# Replacements in an antibody Fv directed at an OsmC family protein

The target was an OsmC family protein from Pseudomonadota, and the binder was an antibody Fv made of heavy-chain (HC) and light-chain (LC) variable domains.

Target sequence: MTIKKSANSKWSGDIKTGKGSISTQSGALNNQPYGFNTRFEDKPGSNPEELVAAAHSACFSMALSLALGEAGFTADNIDTKAVVSLDEVDDGFAVTHIALEVNAKIADIANEQFQALCEQTKKGCPISKLMNAEISLTANLL

Starting Fv: VH: QVQLQESGPGLVKPSQTLSLTCSFSGFSPGTSPLNFGWIRQPSGKGLEWLAHIGWLDRKSYNPSLKSRLTISKDTSKNQVSLKITSVTAADTAVYFCAHWFQLHSALSYWGQGTLVTVSS VL: DIQMTQSTSSLSASVGDRVTITCRASQSVDKDLNWYQQKPGKAVKLLIYYSALLQSGVPSRFSGSGSGTDYTLTISSLQQEDFATYFCQQSEDEPLTFGQGTKLEIK

Backbone model:
């Protein structure tokens, strides 16, 4: 009836020097470290915003595959990139924008139809429906 | 090829329960969500959405009729069913089942419809 | 509930004409608007979904446009087989609702 997926995190210490870890139910992340420097500075490592980007790009690719199938097409390839913007706002910090870029190779589809299916997918994707942030889309038919 | 076929009693007396069955075929069960809906049309009138059932059995009903409607799906029998309790002459209509695409909610494939007349 | 209004209940036209059928929603449906064709004794046929996407197998003379509350179905060169009743339907919010229909008749 309802599909459930879970993750957890642990944190110790203050915000600047503390240490966090992220784990997912599947083990895709397993006590992966994260902290102030991986989120707000340039240190490589896990952070909440890239996990949102991963979720949205994955969701978009699956939803687009479904929309294409409903229209009679199967993609050879769908590559979706998502860039999540975290900004300081009046009420602290917020994700204000997610930029999606999709590059797809699909036989026999007209570009006009591809563009409309991608816009439908941007609106209909479950992760898009979760977001208050503005979502922009660039869709390229290869 | 996708096919949908409604089956119903033809004639039902007032106050009885109307039971409808939709048989479907031509879907690829491993790759396609099985989403279905019911729509009705009284003679010479417009279309009225009654209910949808999603691939994970989420059920949605027209609020104006919700207390009288029950939708169900049995994928092992390739069937979708609708029950309407306490029927009146106002329930006389052609009843359609249709496939519902997951993302755009358009009723992509329709059956030919089955006429149900409510008469004493 | 979102009400769908097709202000014209019937149209008369000739083969070869360009025909436009309009549909207005009581609030924005954000392109979640579909068009259907109904002929007596036949299954209802989806023509256009998501305002402008043409359903597989539908002739290219059919097109849709619109946004927000105002939508149109256009038949660029009417054919004999196009005389039918046309319905719009919104998918933005439940209950799903249909316009009253526009019957296209031969002139």
């Amino acid at each position: 009836m309802t599909i459930k997926k879970s993750a957890n995190s642990k944190w110790s210490g203050d915000i600047k020097t503390g240490k966090g870890s992220i784990s997912t139910q599947s083990g895709a992340l397993n006590n992966q470290p994260y902290g102030f420097n991986t989120r707000f500075e340039d240190k490589p490592g896990s952070n909440p915003e890239e996990l949102v980007a991963a979720a949205h790009s994955a969701c978009f690719s699956m939803a687009l595959s479904l929309a294409l199938g409903e229209a009679g097409f199967t993609a050879d390839n769908i590559d979706t990139k998502a860039v999540v913007s975290l900004d300081e706002v009046d009420d602290g910090f917020a994700v204000t924008h997610i930029a999606l870029e999709v590059n797809a190779k699909i036989a026999d589809i007209a570009n006009e139809q591809f563009q409309a299916l991608c816009e439908q997918t941007k609106k209909g994707c479950p992760i898009s429906k979760l977001m208050n942030a503005e979502i922009s889309l660039t869709a390229n038919l290869l | 090829q996708v096919q949908l076929q409604e089956s119903g009693p033809g004639l039902v007396k007032p106050s009885q329960t109307l039971s409808l069955t939709c048989s479907f075929s031509g879907f690829s069960p491993g790759t396609s969500p099985l989403n279905f809906g019911w729509i009705r049309q009284p003679s010479g009138k417009g279309l009225e959405w009654l209910a949808h059932i999603g691939w994970l059995d989420r059920k949605s009903y027209n609020p104006s009729l919700k207390s009288r409607l029950t939708i169900s799906k049995d994928t092992s029998k390739n069937q979708v069913s609708l029950k309407i309790t306490s029927v009146t002459a106002a329930d006389t209509a052609v009843y359609f089942c249709a496939h519902w695409f997951q993302l755009h909610s358009a009723l992509s494939y329709w059956g030919q419809g089955t006429l149900v007349t409510v008469s004493s | 509930d979102i009400q769908m209004t097709q202000s014209t209940s019937s149209l008369s036209a000739s083969v070869g004409d360009r025909v436009t059928i309009t549909c207005r929603a009581s609030q924005s449906v954000d392109k979640d608007l579909n068009w259907y064709q109904q002929k007596p004794g036949k299954a209802v046929k989806l023509l256009i979904y998501y305002s402008a996407l043409l359903q597989s197998g539908v002739p290219s003379r059919f097109s849709g446009s619109g946004s927000g509350t105002d939508y149109t179905l256009t038949i660029s060169s009417l054919q004999q087989e196009d005389f039918a009743t046309y319905f719009c339907q919104q998918s933005e919010d439940e209950p799903l609702t249909f316009g009253q229909g526009t019957k296209l008749e031969i002139k």

The modelled site lay mainly on two helical stretches of the target, Ala63 to Ala71 and Gln113 to Gly124, with Met1 and Ile3 contributed by the N-terminal loop. Residues are numbered sequentially along each chain, not by an antibody scheme. All structures and binding effects described here came from calculation rather than experiment.

Each mutant was made from, and compared with, the current lead, meaning the best design up to that point. The first lead was the starting Fv, which could not be placed reliably on the target.

## HC L103R and LC Y50I

This mutant put a charged arginine in place of HC Leu103 in CDR-H3 and an isoleucine in place of the aromatic LC Tyr50 in CDR-L2. Neither original residue had assignable contacts. The result was a predicted loss. The mutant's placement was also uncertain, so no contact explained the outcome.

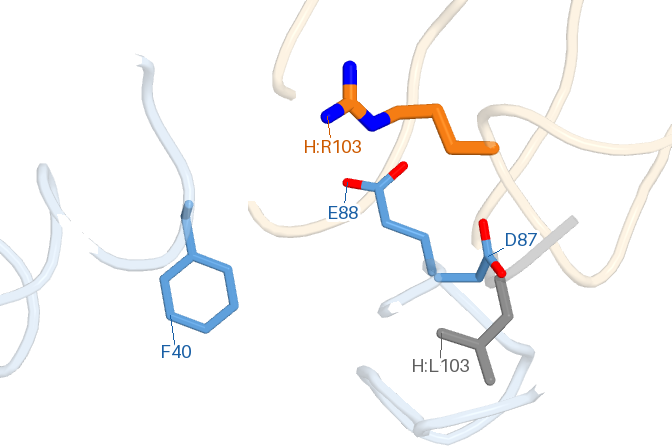
HC L103R near target Phe40, Asp87 and Glu88, with the old binder laid onto the new pose (old side chain gray, new one orange, target residues blue). Here and below, any dashes link polar atoms that lie close in one sampled model; some don't hold up in repeat predictions, and the text doesn't count them.

## HC L56Y and HC D57I

In CDR-H2, HC Leu56 became a larger tyrosine and HC Asp57 a nonpolar isoleucine. What they had touched was unknown. The calculation disfavored the pair. No dependable complex emerged, and the effects of added bulk and lost charge could not be separated.

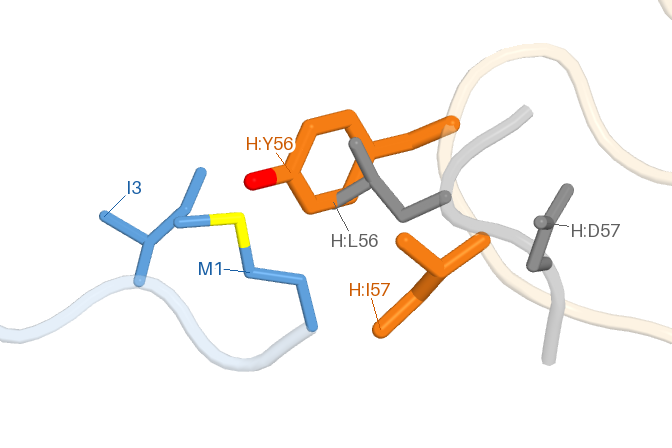
HC L56Y and HC D57I, with target Met1 and Ile3.

## HC L56Q and LC L53S

Two leucines with undefined contacts, HC Leu56 and LC Leu53 of CDR-L2, were exchanged for polar residues. A predicted loss followed, leaving the starting Fv as the current lead. Removing hydrophobic surface may have mattered, but there was no trustworthy pose to check this against.

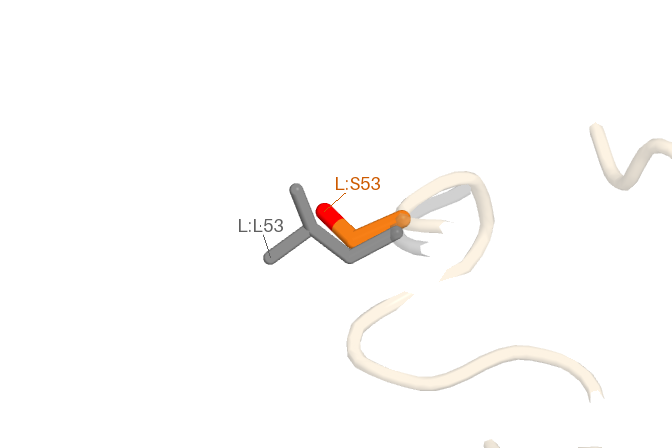
LC L53S, with the old binder laid onto the new pose and no target residue close enough to draw.

## HC H104S

HC Leu103's neighbor His104, whose contacts were likewise unresolved, was reduced to serine. This brought a predicted gain, and the mutant became the current lead.

The Fv now had a defined position on the target, yet HC Ser104 only grazed target Gln120. The benefit therefore probably came from removing the imidazole ring, which may have kept CDR-H3 from settling against the helices.

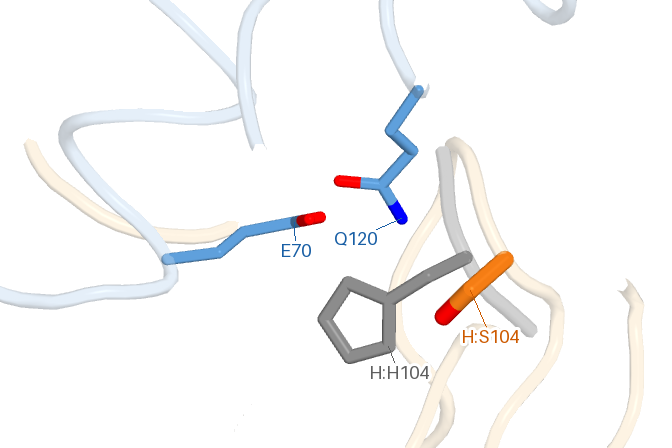
HC H104S, with target Glu70 and Gln120.

## LC D32Y

LC Asp32 in CDR-L1, which formed a salt bridge with target Lys123, was replaced by tyrosine. The calculation strongly disfavored this mutant, and its placement became unreliable. A bulky, neutral phenol cannot pair with a lysine as a carboxylate does, so the likely causes were the missing charge, crowding, or both.

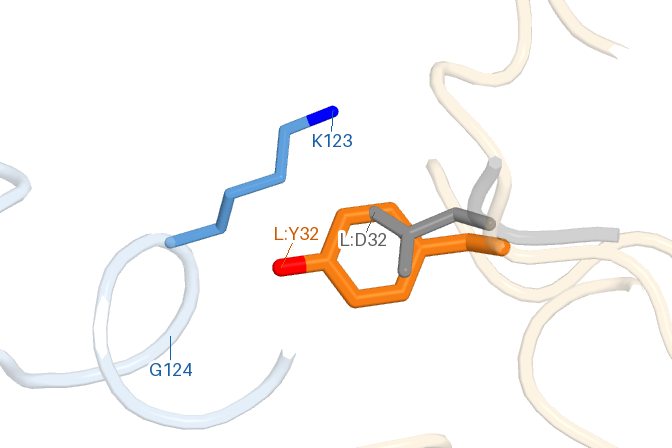
LC D32Y, with target Lys123 and Gly124.

## HC S104H and LC D32Q

HC Ser104, lightly touching target Gln120, reverted to histidine, while LC Asp32, the partner of target Lys123, became glutamine. The predicted loss was large, and no clear binding geometry remained. Histidine had already compared poorly with serine, so the separate cost of swapping the acid for a neutral amide was unknown.

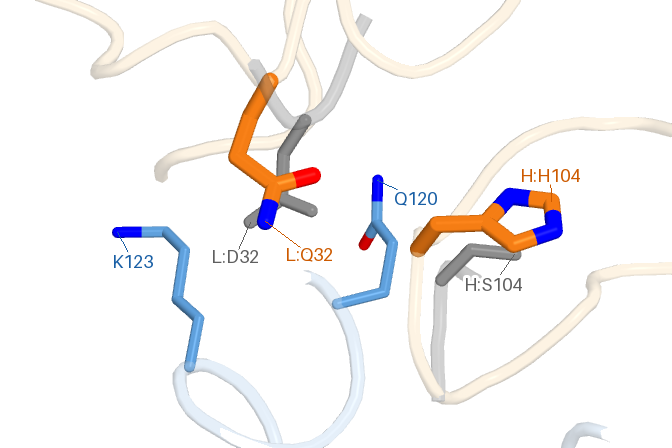
LC D32Q and HC S104H, with target Gln120 and Lys123.

## HC S104R and LC D30L

Arginine replaced HC Ser104 beside target Gln120, and leucine replaced LC Asp30 in CDR-L1. That aspartate had engaged target Lys123 through packing, a salt bridge and a backbone hydrogen bond. Together the replacements gave a large predicted loss.

The complex could no longer be modelled with confidence. A long side chain at HC position 104 may have crowded the interface, and both replacements made the binder less negative near a target lysine.

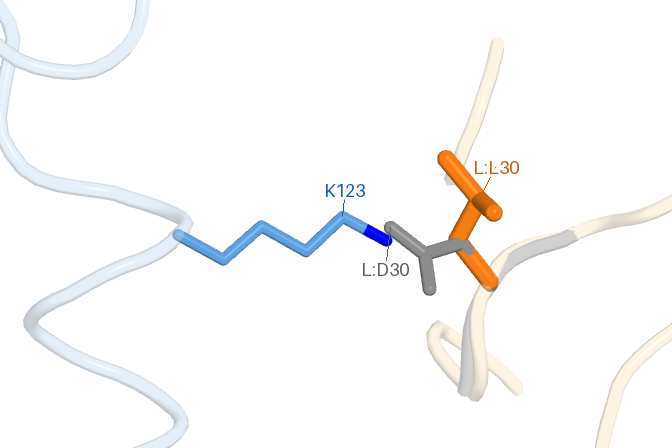
LC D30L and target Lys123, with the mutant laid onto the earlier design's pose.

## LC V29Y

LC Val29 in CDR-L1, which made a backbone hydrogen bond to target Lys123, became tyrosine. Predicted binding was essentially unchanged, and the current lead was retained.

LC Tyr29 had no persistent target contact. LC Asp30 lost its packing and salt bridge with target Lys123, while LC Tyr50 shifted its packing from that lysine to target Glu119. This suggested that the LC Asp30 salt bridge was dispensable, or that the new packing offset its loss.

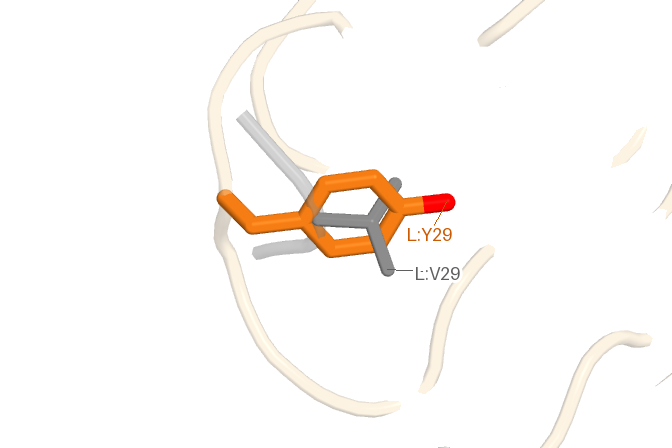
LC V29Y, with no target residue near enough to be shown.

## HC F101Y and HC L103I

HC Phe101, which rested against target Glu70, gained a hydroxyl group. HC Leu103, nestled against target Ala63, Leu66, Ala67 and Gly124, became its isomer isoleucine. This pair was heavily disfavored by the calculation.

No reliable pose survived. Isoleucine branches closer to the backbone than leucine and may have fitted this nonpolar patch poorly, or the tyrosine hydroxyl may have lacked room. Chemically similar residues need not be interchangeable where shape matters.

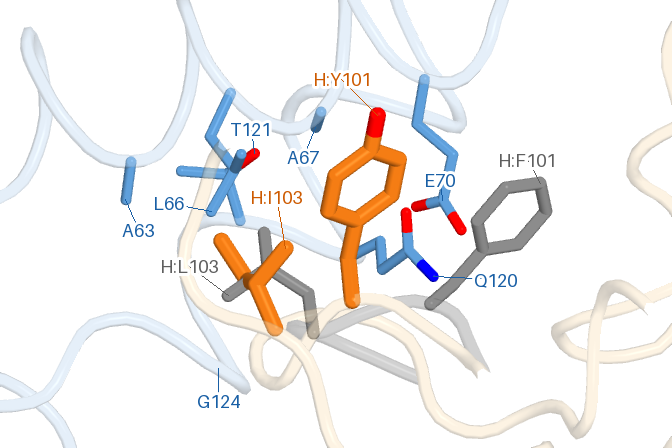
HC L103I and HC F101Y, with target residues including Ala63, Leu66, Ala67, Glu70 and Gly124.

## LC D32E and LC Y50S

LC Asp32, paired with target Lys123, was lengthened to glutamate. LC Tyr50, lying against target Gln120 and Lys123, was shortened to serine. A large predicted loss resulted, along with an uncertain placement.

Keeping the negative charge was thus not enough in this combination. The extra methylene may have misplaced the carboxylate, or the missing aromatic surface may have accounted for the loss.

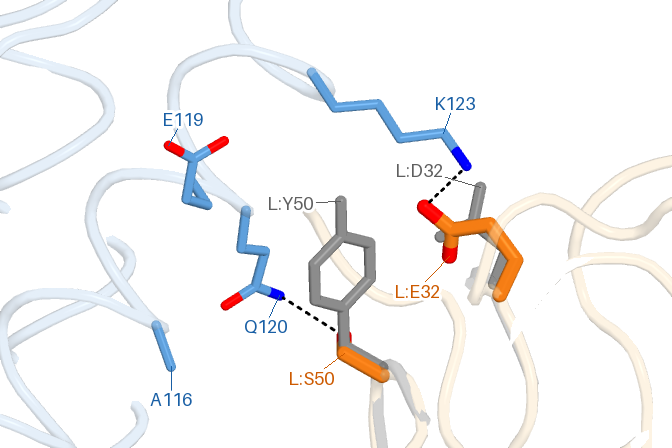
LC Y50S and LC D32E, with target Ala116, Glu119, Gln120 and Lys123.

## LC L53W

LC Leu53 sat against target Ala116 and Leu117 and was changed to tryptophan. The calculation disfavored this by a wide margin, and the new contacts could not be established. Since both side chains are hydrophobic, size was the likelier problem: the indole may have been too large to fit against the helix.

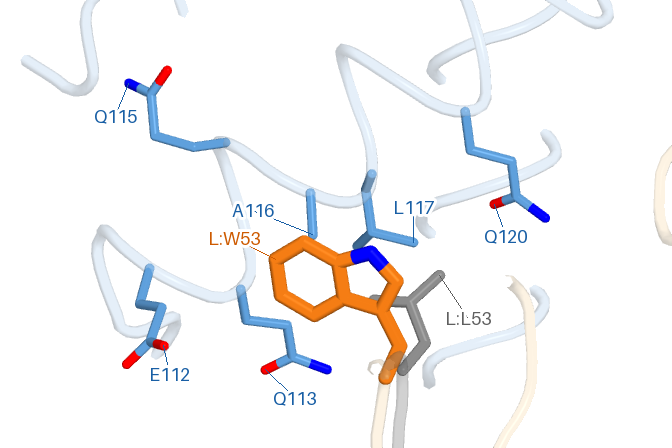
LC L53W laid onto the earlier design's pose, with target residues including Gln113, Ala116, Leu117 and Gln120.

## HC S104R and LC D32S

HC Ser104, at the edge of target Gln120, became arginine, and LC Asp32, salt-bridged to target Lys123, became serine. The outcome was a large predicted loss with no well-defined complex. Crowding in CDR-H3 and removal of the charge pair were both plausible causes, but neither replacement was tested alone.

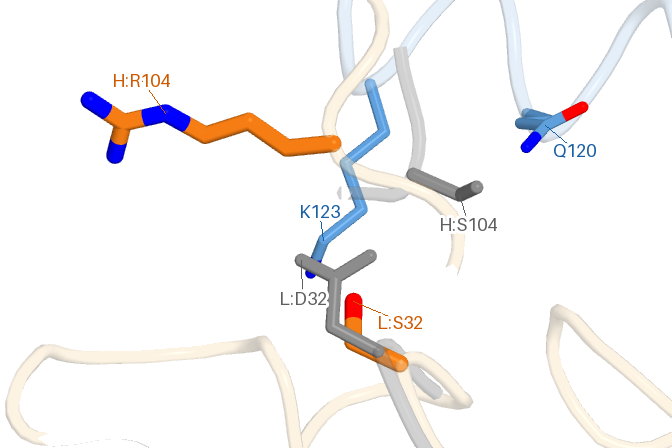
HC S104R and LC D32S, with target Gln120 and Lys123.

## HC S104G and LC A52V

Glycine replaced HC Ser104, which had brushed target Gln120. Valine replaced LC Ala52, a CDR-L2 residue with no consistent target contact. The calculation strongly favored this mutant, and both replacements passed into the current lead.

The new residues made only marginal contacts, HC Gly104 with target Gln120 and LC Val52 with target Ala116. More happened elsewhere. HC Leu103 gained a backbone hydrogen bond to target Gln120, HC Ser32 gained a hydrogen bond to target Glu70, and LC Tyr50 traded packing on target Lys123 for Glu119. Glycine's small size and backbone freedom may have let CDR-H3 seat better, although the valine could also have contributed.

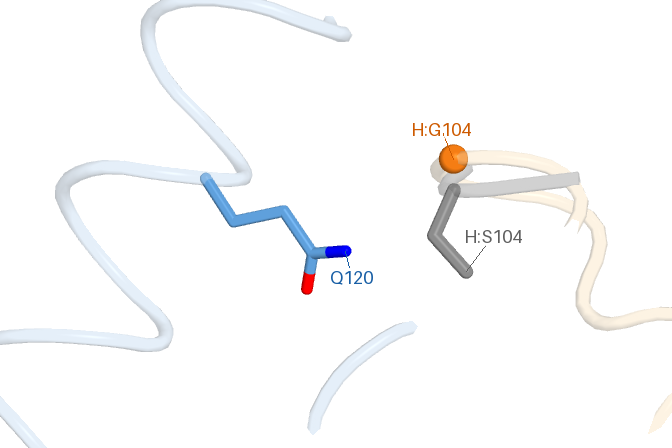
HC S104G, with target Gln120.

## HC W100V and HC L103M

HC Trp100, a CDR-H3 residue without a lasting target contact, became valine, and HC Leu103 became methionine. In the current lead, that leucine touched target Ala67, Gln120, Thr121 and Gly124 and made the backbone hydrogen bond to Gln120. The pair yielded a predicted gain and was carried forward.

HC Met103 kept these contacts except for target Thr121, reached target Ala63, and added a backbone hydrogen bond to target Glu70. Its flexible, unbranched side chain may have suited the small residues of the two helices better than leucine. HC Val100 had no stable target contact either, so any contribution from it was probably indirect, perhaps through loop shape.

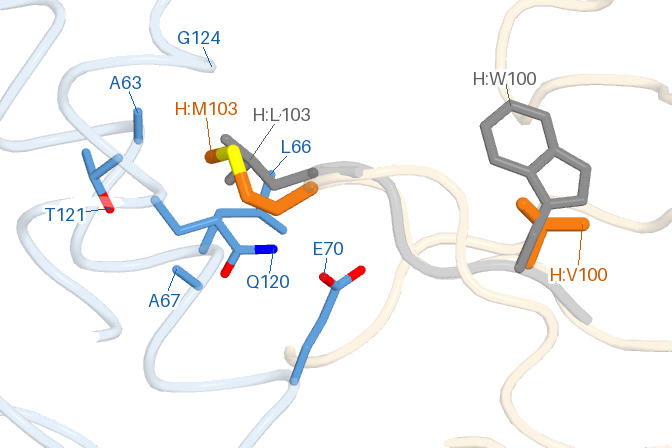
HC L103M and HC W100V, with target residues including Ala63, Ala67, Glu70, Gln120 and Gly124.

## The design with HC W100V, L103M and H104G and LC A52V

This last mutant was the best overall, with a large predicted gain over the starting Fv and a confidently modelled interface.

Final Fv: VH: QVQLQESGPGLVKPSQTLSLTCSFSGFSPGTSPLNFGWIRQPSGKGLEWLAHIGWLDRKSYNPSLKSRLTISKDTSKNQVSLKITSVTAADTAVYFCAHVFQMGSALSYWGQGTLVTVSS VL: DIQMTQSTSSLSASVGDRVTITCRASQSVDKDLNWYQQKPGKAVKLLIYYSVLLQSGVPSRFSGSGSGTDYTLTISSLQQEDFATYFCQQSEDEPLTFGQGTKLEIK

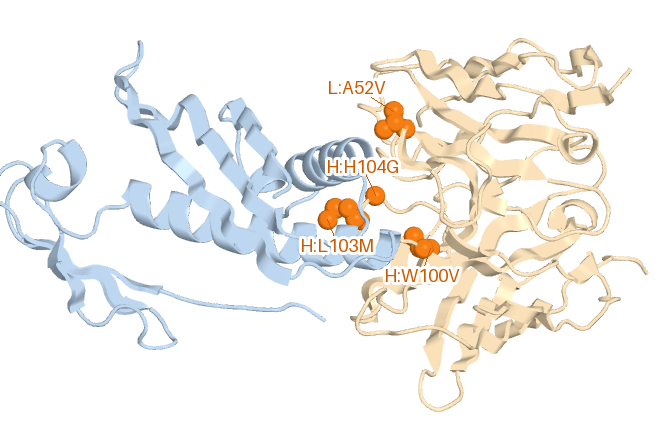
The whole final complex, with the target pale blue, the binder pale orange and the side chains that differ from the start as orange spheres.

## What the predictions favored against this target

CDR-H3 spanned the two target helices. The predictions favored a flexible hydrophobic side chain at HC position 103, with methionine (introduced alongside HC Val100) covering target Ala63, Ala67, Gln120 and Gly124. At HC position 104 they favored a very small residue: serine over histidine, and glycine, together with LC Val52, over serine. HC Phe101 and Gln102 engaged target Glu70 and Leu66, supported by HC Thr31 and Pro33 along the same helix, while HC Leu56 met target Ile3.

The light chain surrounded target Lys123 with acids, namely LC Asp30, Asp32 and Glu92, and the case for keeping Asp32 was the clearest. The favored design also retained an aromatic LC Tyr50 against target Glu119 and Gln120, and a medium-sized hydrophobic LC Leu53 against target Ala116 and Leu117.

Single replacements argued against bulk at HC position 104, tryptophan at LC position 53 and tyrosine at LC position 32. Paired replacements argued less directly against other changes to LC Asp32, against arginine or isoleucine at HC position 103, and against removing the LC Tyr50 ring. Overall, the predictions favored close nonpolar packing on the helices, room for the CDR-H3 backbone to form hydrogen bonds, and negative charge around target Lys123.